Designing a minibinder against ribosomal protein uS15

The target was the bacterial small ribosomal subunit protein uS15.

Target sequence: MPYTGSKQEAIETLQNHEFDTGSTEVQIGVLTTRIVHLTEHLREHKHDHHSRRGLLKLVGKRGSLLRYLREKNPDRYSQVVTTLELRR

Starting minibinder: MSNDEIAEELLKKFKKILKLIQEGKSFEDADKLWDEIEKYIESNEEVAKLLKEKVKEEGDPLLIELFAIELIIIFGEEALSQ

Predicted starting complex, target first:
């Protein structure tokens, strides 16, 4: 179900869902929270290269989980990508 | 150098950064490349547009996501509407 609220509300909805891929979607939600917060940090501290490298690793990990979700439940994958407004 | 040539060079540098960080090597070199890319993106709108197109042509979801995040870092979330 598409979520029309704020991005934070969409992330929280994902973190609380229970279904056959629930652990994967929970992890995607947690990683998305961390990515958003780290991105906001970097807007104020653009030259914090340690944080930039951490951000890269988090996005890579989320990408792997999204690829797994796509293989296991393509409909949920599409819904998650749309709900979180991810660039594909 | 033309703007297209600059954008092509920046694409190569962006891909090198990803490889270096994923391998855990040469963090200082990656940091310098990162700063260089930001400088061009901030100062030259046409180069930024061309780089965006080249990133999409690569078709790598990780590269596309990371470039979008870089735009947010530099310009704010309104950059995503472009």
């Amino acid at each position: 179900m598409p979520y029309t609220g704020s991005k934070q509300e969409a992330i929280e909805t994902l973190q609380n869902h229970e279904f056959d891929t629930g652990s994967t979607e929970v992890q995607i939600g947690v990683l998305t929270t961390r990515i958003v917060h780290l991105t906001e940090h970097l807007r104020e501290h653009k030259h914090d290269h340690h944080s930039r490298r951490g951000l890269l690793k988090l996005v890579g990990k989320r990408g792997s989980l999204l690829r797994y979700l796509r293989e296991k439940n393509p409909d949920r994958y599409s819904q998650v990508v749309t709900t979180l407004e991810l660039r594909r | 150098m033309s703007n297209d040539e600059i954008a092509e060079e920046l694409l190569k540098k962006f891909k090198k950064i990803l490889k270096l960080i994923q391998e855990g090597k040469s963090f200082e070199d990656a940091d310098k490349l990162w700063d260089e890319i930001e400088k061009y993106i901030e100062s030259n709108e046409e180069v930024a547009k061309l780089l965006k197109e080249k990133v999409k042509e690569e078709g790598d979801p990780l590269l596309i996501e990371l470039f979008a995040i870089e735009l947010i870092i530099i310009f704010g979330e309104e950059a995503l509407s472009q």

Every structure and every change in binding here was predicted by a computational model, and none was measured.

The first design, P61N, L66Y and L80Q, was expected to hurt binding. Asn61 traded proline's contact with the target's Arg88 for one with Arg87. Tyr66 still touched target Val59 and added a hydrogen bond to the backbone of Leu56, while position 80 stayed clear. The contacts did not explain the setback, and the starting sequence remained the working design.

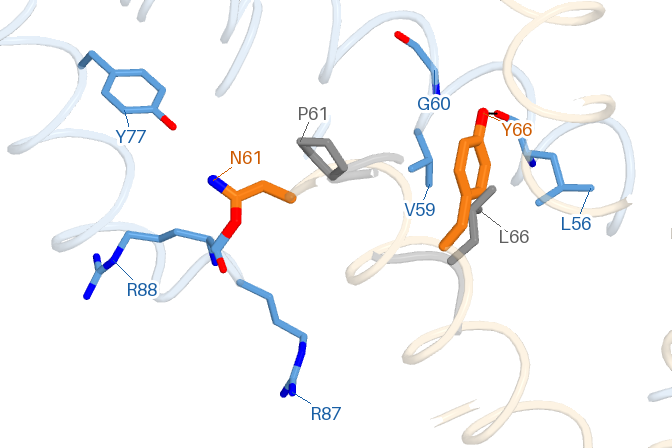
L66Y and P61N near target Leu56, Val59, Arg87 and Arg88, with old side chains gray, new ones orange and target residues blue. Only one of the repeated predictions is pictured each time, with dashes for its possible hydrogen bonds; the text follows the consensus of the predictions, so the two can differ.

Next came L62F, F75Y and E77P, which were expected to help greatly. The binder's Leu62 had made no lasting contact, but Phe62 lay against the target's Gly63, Leu66, Arg67 and Arg70. Glycine leaves room on a helix for a flat ring, and arginine stems can flank it, so this probably mattered. However, Pro77 also reached target Met1, and Tyr75 changed away from the interface. All three entered the working design.

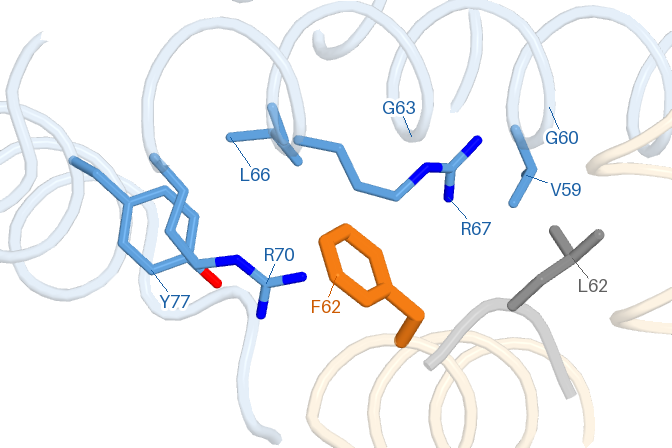
L62F beside target Gly63, Leu66, Arg67 and Arg70.

D35P, F62V and I69E were expected to hurt badly. Pro35 gave up a salt bridge to the target's Arg52 and put a helix breaker in the binder's second helix. Val62 reached target Val59 and Gly63 but lost the ring's other partners. Glu69 hydrogen-bonded to target Thr39, though it brought charge into a largely nonpolar patch. Any of these could have been costly.

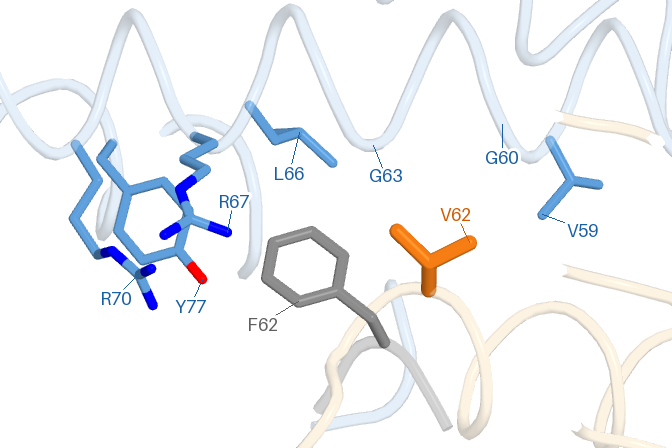
F62V beside target Val59, Gly63, Leu66 and Arg67.

With D35S, E65D and I73V, little change was expected. Ser35 replaced the salt bridge to target Arg52 with a hydrogen bond, Asp65 stayed paired with target Arg62, and Val73 still met target Thr39 and Leu42. The smaller side chains kept their main partners, but the working design stood.

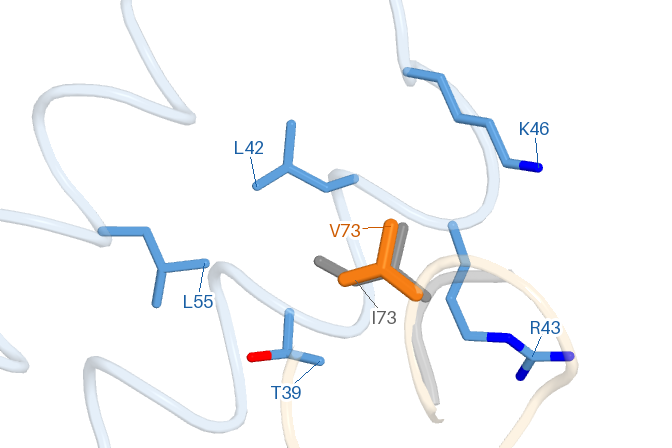
I73V beside target Thr39 and Leu42.

I17M, D35N, L66W and I73M together were expected to hurt severely. The complex could not be modelled reliably, leaving no new contacts to read. The binder's Ile17 and Leu66 had grazed the target's Leu56, Asp35 had paired with its Arg52, and Ile73 had rested on its Thr39 and Leu42. Crowding was one possible cause.

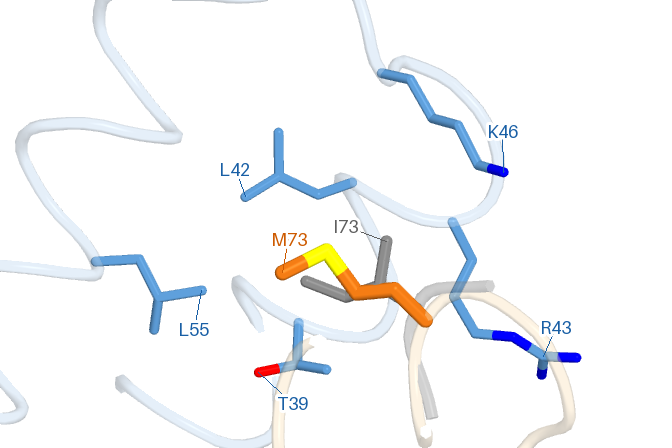
I73M near target Thr39 and Leu42.

For A30V, F62M and I73T, the expectation was a large loss. Val30, like alanine, only brushed target Leu56. Met62 touched target Val59 and Gly63 but let go of Leu66, Arg67 and Arg70, and the more polar Thr73 kept target Leu42 while losing Thr39. Thinner packing at both sites was a plausible reason.

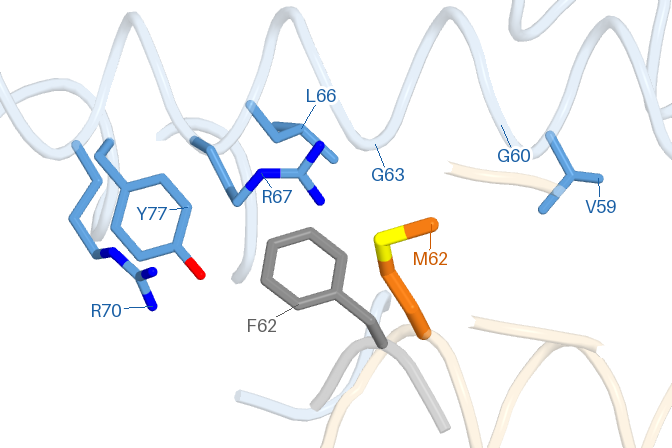
F62M beside target Val59, Gly63, Leu66 and Arg67.

E28K, E38Q and A68M were expected to hurt a great deal. Lys28 lost a faint contact with target Arg53, and Gln38 reduced a salt bridge with target Arg52 to a hydrogen bond while touching Lys46. Met68 made no steady contact. The binder had become more positive against an arginine-rich surface, which may have counted against it.

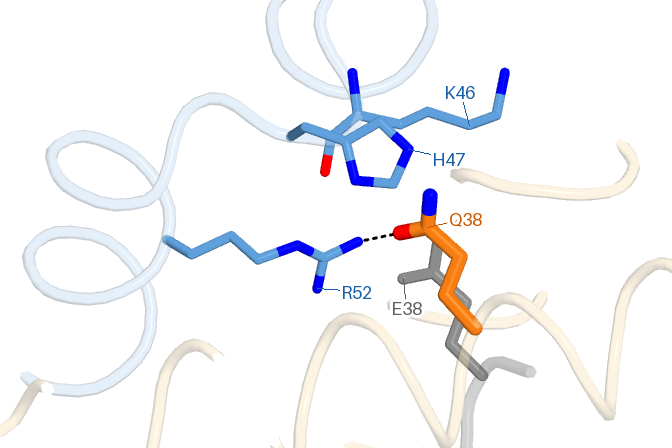
E38Q beside target Lys46 and Arg52.

The combination of Q22E, I64E, I73V and S81N was expected to help. Glu22 turned a simple contact with the target's Arg67 into a salt bridge, and its backbone hydrogen-bonded to target Ser64. Glu64 stayed against target Arg87, Val73 kept target Leu42, and Asn81 remained clear. Since I73V had already appeared in a neutral design, the added negative charge seemed the likelier benefit. All four were carried forward.

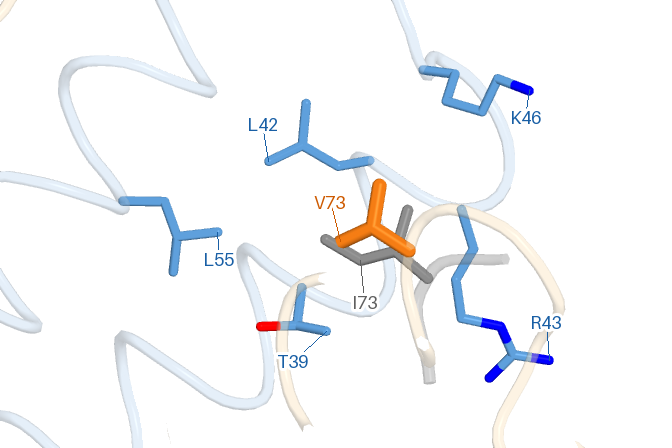
I73V near target Thr39, Leu42 and Arg43.

I17L, I21L and L66I were expected to hurt. Leu17 lost a light touch on target Leu56, and Leu21 kept target Leu56 and Val59 but lost Gly60. The binder's Ile66 remained at the fringe of that patch. These swaps preserved size and greasiness, which suggested that shape mattered here.

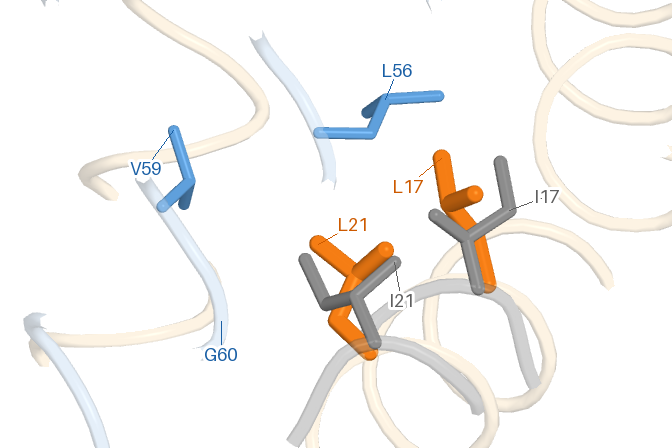
I21L and I17L near target Leu56, Val59 and Gly60.

F14V, I21V and Y75L were expected to help. Val21 held target Leu56 and Gly60 while releasing Val59, and positions 14 and 75 had no steady target contact before or after. Elsewhere, the binder's Trp34 gained target Leu55, and the backbone of its Ile74 hydrogen-bonded to target Lys46. The benefit may have come indirectly, through how the binder's helices settled. This became the working design.

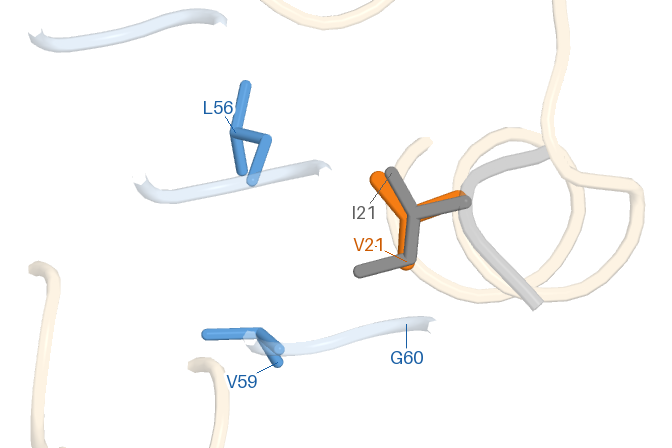
I21V beside target Leu56, Val59 and Gly60.

Then came D31L, E38Q and E65S, expected to hurt. Asp31 had hydrogen-bonded to target His49 and formed a salt bridge with Arg52, whereas leucine offered only packing. Gln38 lost its hold on target His47 and hardly reached Arg52, and Ser65 had just a hydrogen bond to target Arg62 in place of a salt bridge. Removing these acids together probably weakened the match to a basic surface.

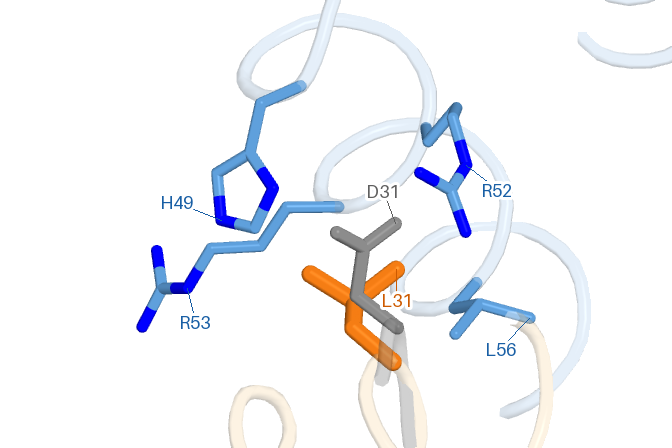
D31L beside target His49, Arg52, Arg53 and Leu56.

V21I, W34F and F62Q were expected to make little difference. Ile21 regained target Val59, while Phe34 kept target Arg52 but lost Leu55 and Leu56. Gln62 still lay along target Gly63, Leu66 and Arg67, missing only Arg70, and the binder's Asp60 paired with that same Arg67. A ring at position 62 was apparently not essential in this setting. The working design was unchanged.

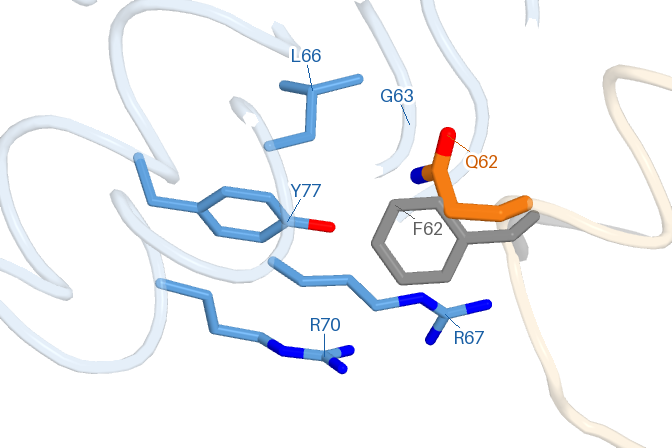
F62Q beside target Gly63, Leu66, Arg67 and Arg70.

E38A, Y40K, E65N and I72T were expected neither to help nor to hurt. Ala38 abandoned target His47 and Arg52, and Lys40 stayed off the interface. Asn65 lost the salt bridge to target Arg62 but kept Leu86 and the backbone of Arg87, while Thr72 kept target Thr39 and lost Arg43. A new salt bridge from the binder's Glu64 to target Arg87 may have compensated. In hindsight, this cast doubt on E38Q as the cause of the earlier losses.

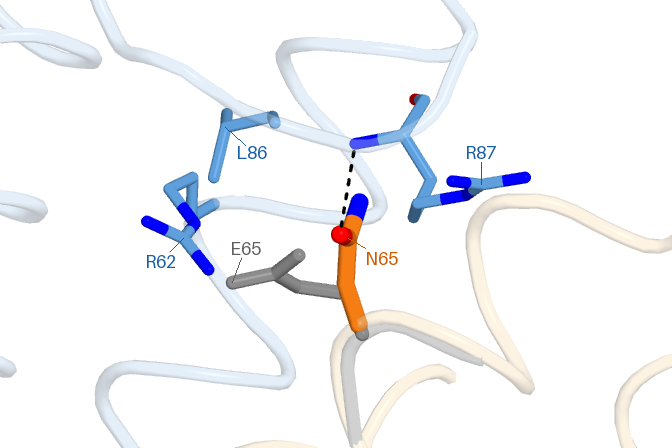
E65N beside target Arg62, Leu86 and Arg87.

F27S, W34Y and V73Y were expected to hurt heavily. No trustworthy binding arrangement emerged. Phe27 had covered target Arg53, Leu56 and Lys57, Trp34 had covered target Arg52, Leu55 and Leu56, and Val73 had nestled against target Thr39 and Leu42. Shrinking the first two while enlarging the third may have spoiled the fit.

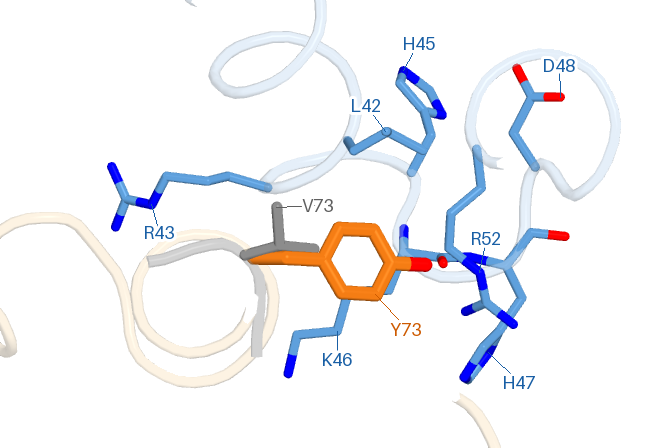
V73Y, laid onto the earlier design's pose, near target Leu42, Arg43 and Lys46.

With E22S, E28Q and E64M, expected binding stayed about level. Ser22 gave up the salt bridge to target Arg67, Gln28 only skimmed target Arg53, and Met64 left target Arg87 for a slight touch on Arg88. These acids seemed dispensable, which weakened the charge explanation for the gain seen when Glu22 and Glu64 arrived.

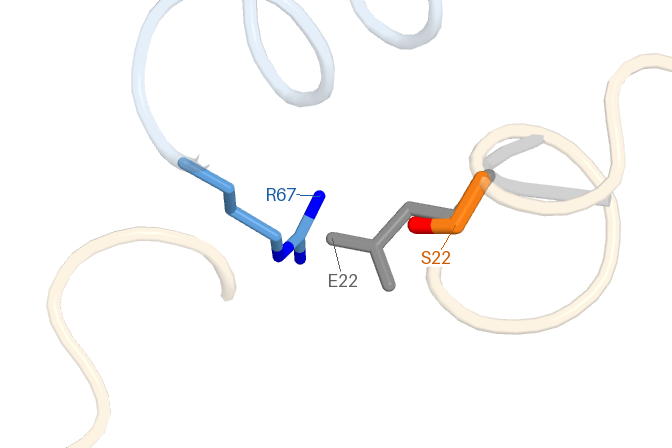
E22S beside target Arg67.

F62L, L66Q and P77Q were expected to hurt considerably. Leu62 retained the target's Leu66 and Arg67 but lost Gly63 and Arg70. The binder's Gln66 put a polar group near target Val59, and Gln77 lost proline's contact with target Arg43. Two earlier mutations had been undone together, so the blame could not be divided.

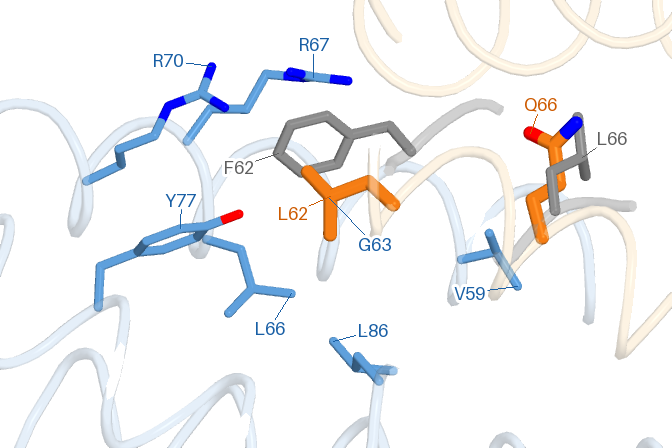
F62L and L66Q near target Val59, Gly63, Leu66, Arg67 and Arg70.

No real change was expected from V21I, F27M, E28Y and L80F. Ile21 again added target Val59, and Met27 covered target Arg53, Leu56 and Lys57 just as phenylalanine had. Tyr28 and Phe80 only brushed target Arg53 and Arg87, respectively. Position 27 seemed to need nonpolar bulk more than a ring.

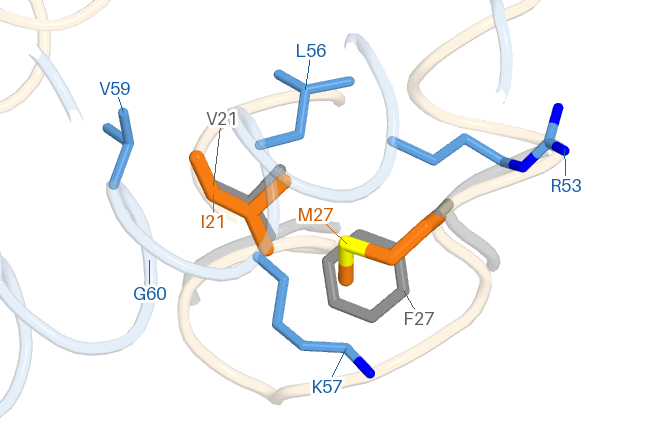
F27M and V21I beside target Arg53, Leu56, Lys57, Val59 and Gly60.

F27L, E64G and A68L also left expected binding much as it was. Leu27 preserved the same contacts with target Arg53, Leu56 and Lys57, supporting that reading. Gly64 and Leu68 made only glancing contact with target Arg87, suggesting a forgiving edge of the interface.

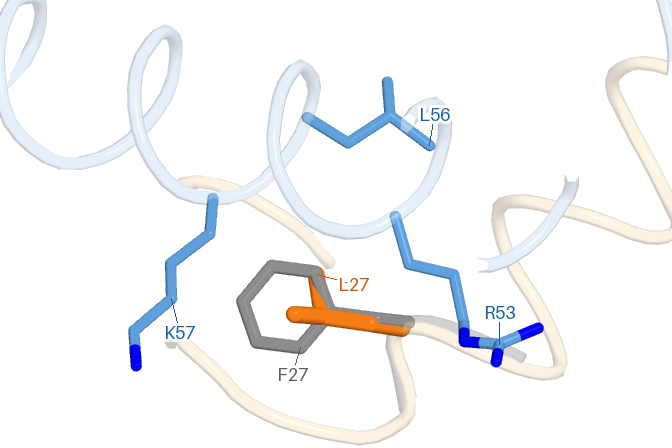
F27L beside target Arg53, Leu56 and Lys57.

A30I, W34D and I74D were expected to hurt sharply. Ile30 still only grazed target Leu56. Asp34 and Asp74 both formed salt bridges with target Arg52, but tryptophan's packing against target Leu55 and Leu56 was gone, and the binder's Phe27 also slipped off that Leu56. Extra charge pairs apparently could not make up for the disturbed nonpolar packing.

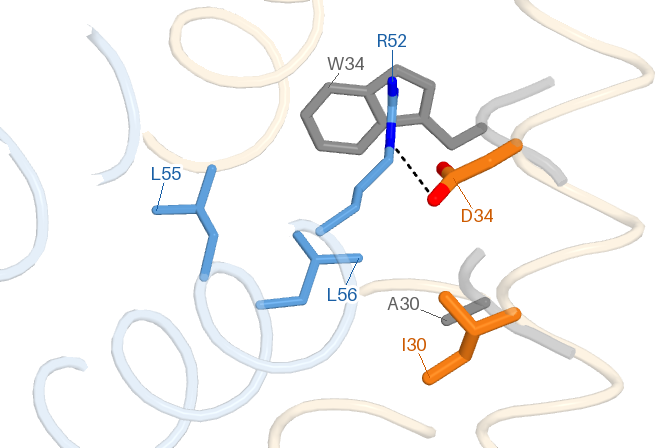
W34D and A30I beside target Arg52, Leu55 and Leu56.

The best design overall was therefore the one completed by F14V, I21V and Y75L, which also carried Q22E, L62F, I64E, I73V, E77P and S81N. Its interface was modelled with confidence, and it was predicted to bind far better than the start.

Final sequence: MSNDEIAEELLKKVKKILKLVEEGKSFEDADKLWDEIEKYIESNEEVAKLLKEKVKEEGDPFLEELFAIELIVILGPEALNQ

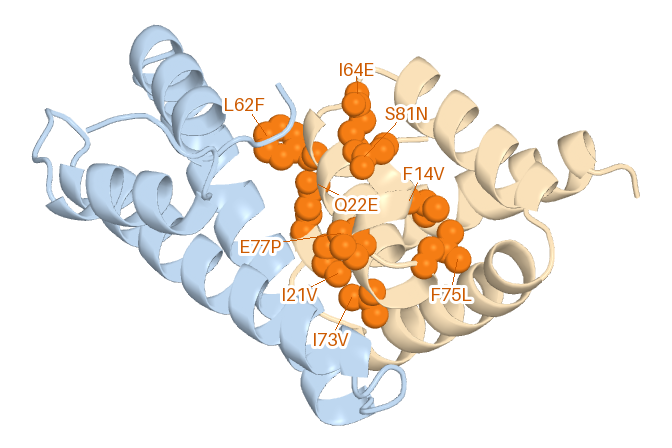
The final complex, with the target pale blue, the binder pale orange and side chains that differ from the start shown as orange spheres.

Taken together, the predictions favored nonpolar packing along the target's helices, supported by acidic side chains. Around target Leu56, they favored valine or isoleucine at binder position 21, phenylalanine, methionine or leucine at 27, and tryptophan or phenylalanine at 34. Position 62 did best spanning target Gly63, Leu66 and Arg67, as phenylalanine and glutamine did. Position 73 suited valine or isoleucine against target Leu42.

Among the binder's acids, Asp31, facing target His49 and Arg52, looked the most worth keeping, while those at 22, 28, 35, 38, 64 and 65 could each be replaced in some neutral design. The predictions disfavored designs that enlarged the binder's Ala30, replaced its Leu66, put proline at 35, put bulk at 73, or placed charge at 34 or 69. Because mutations always came in groups, each of these preferences remained an inference.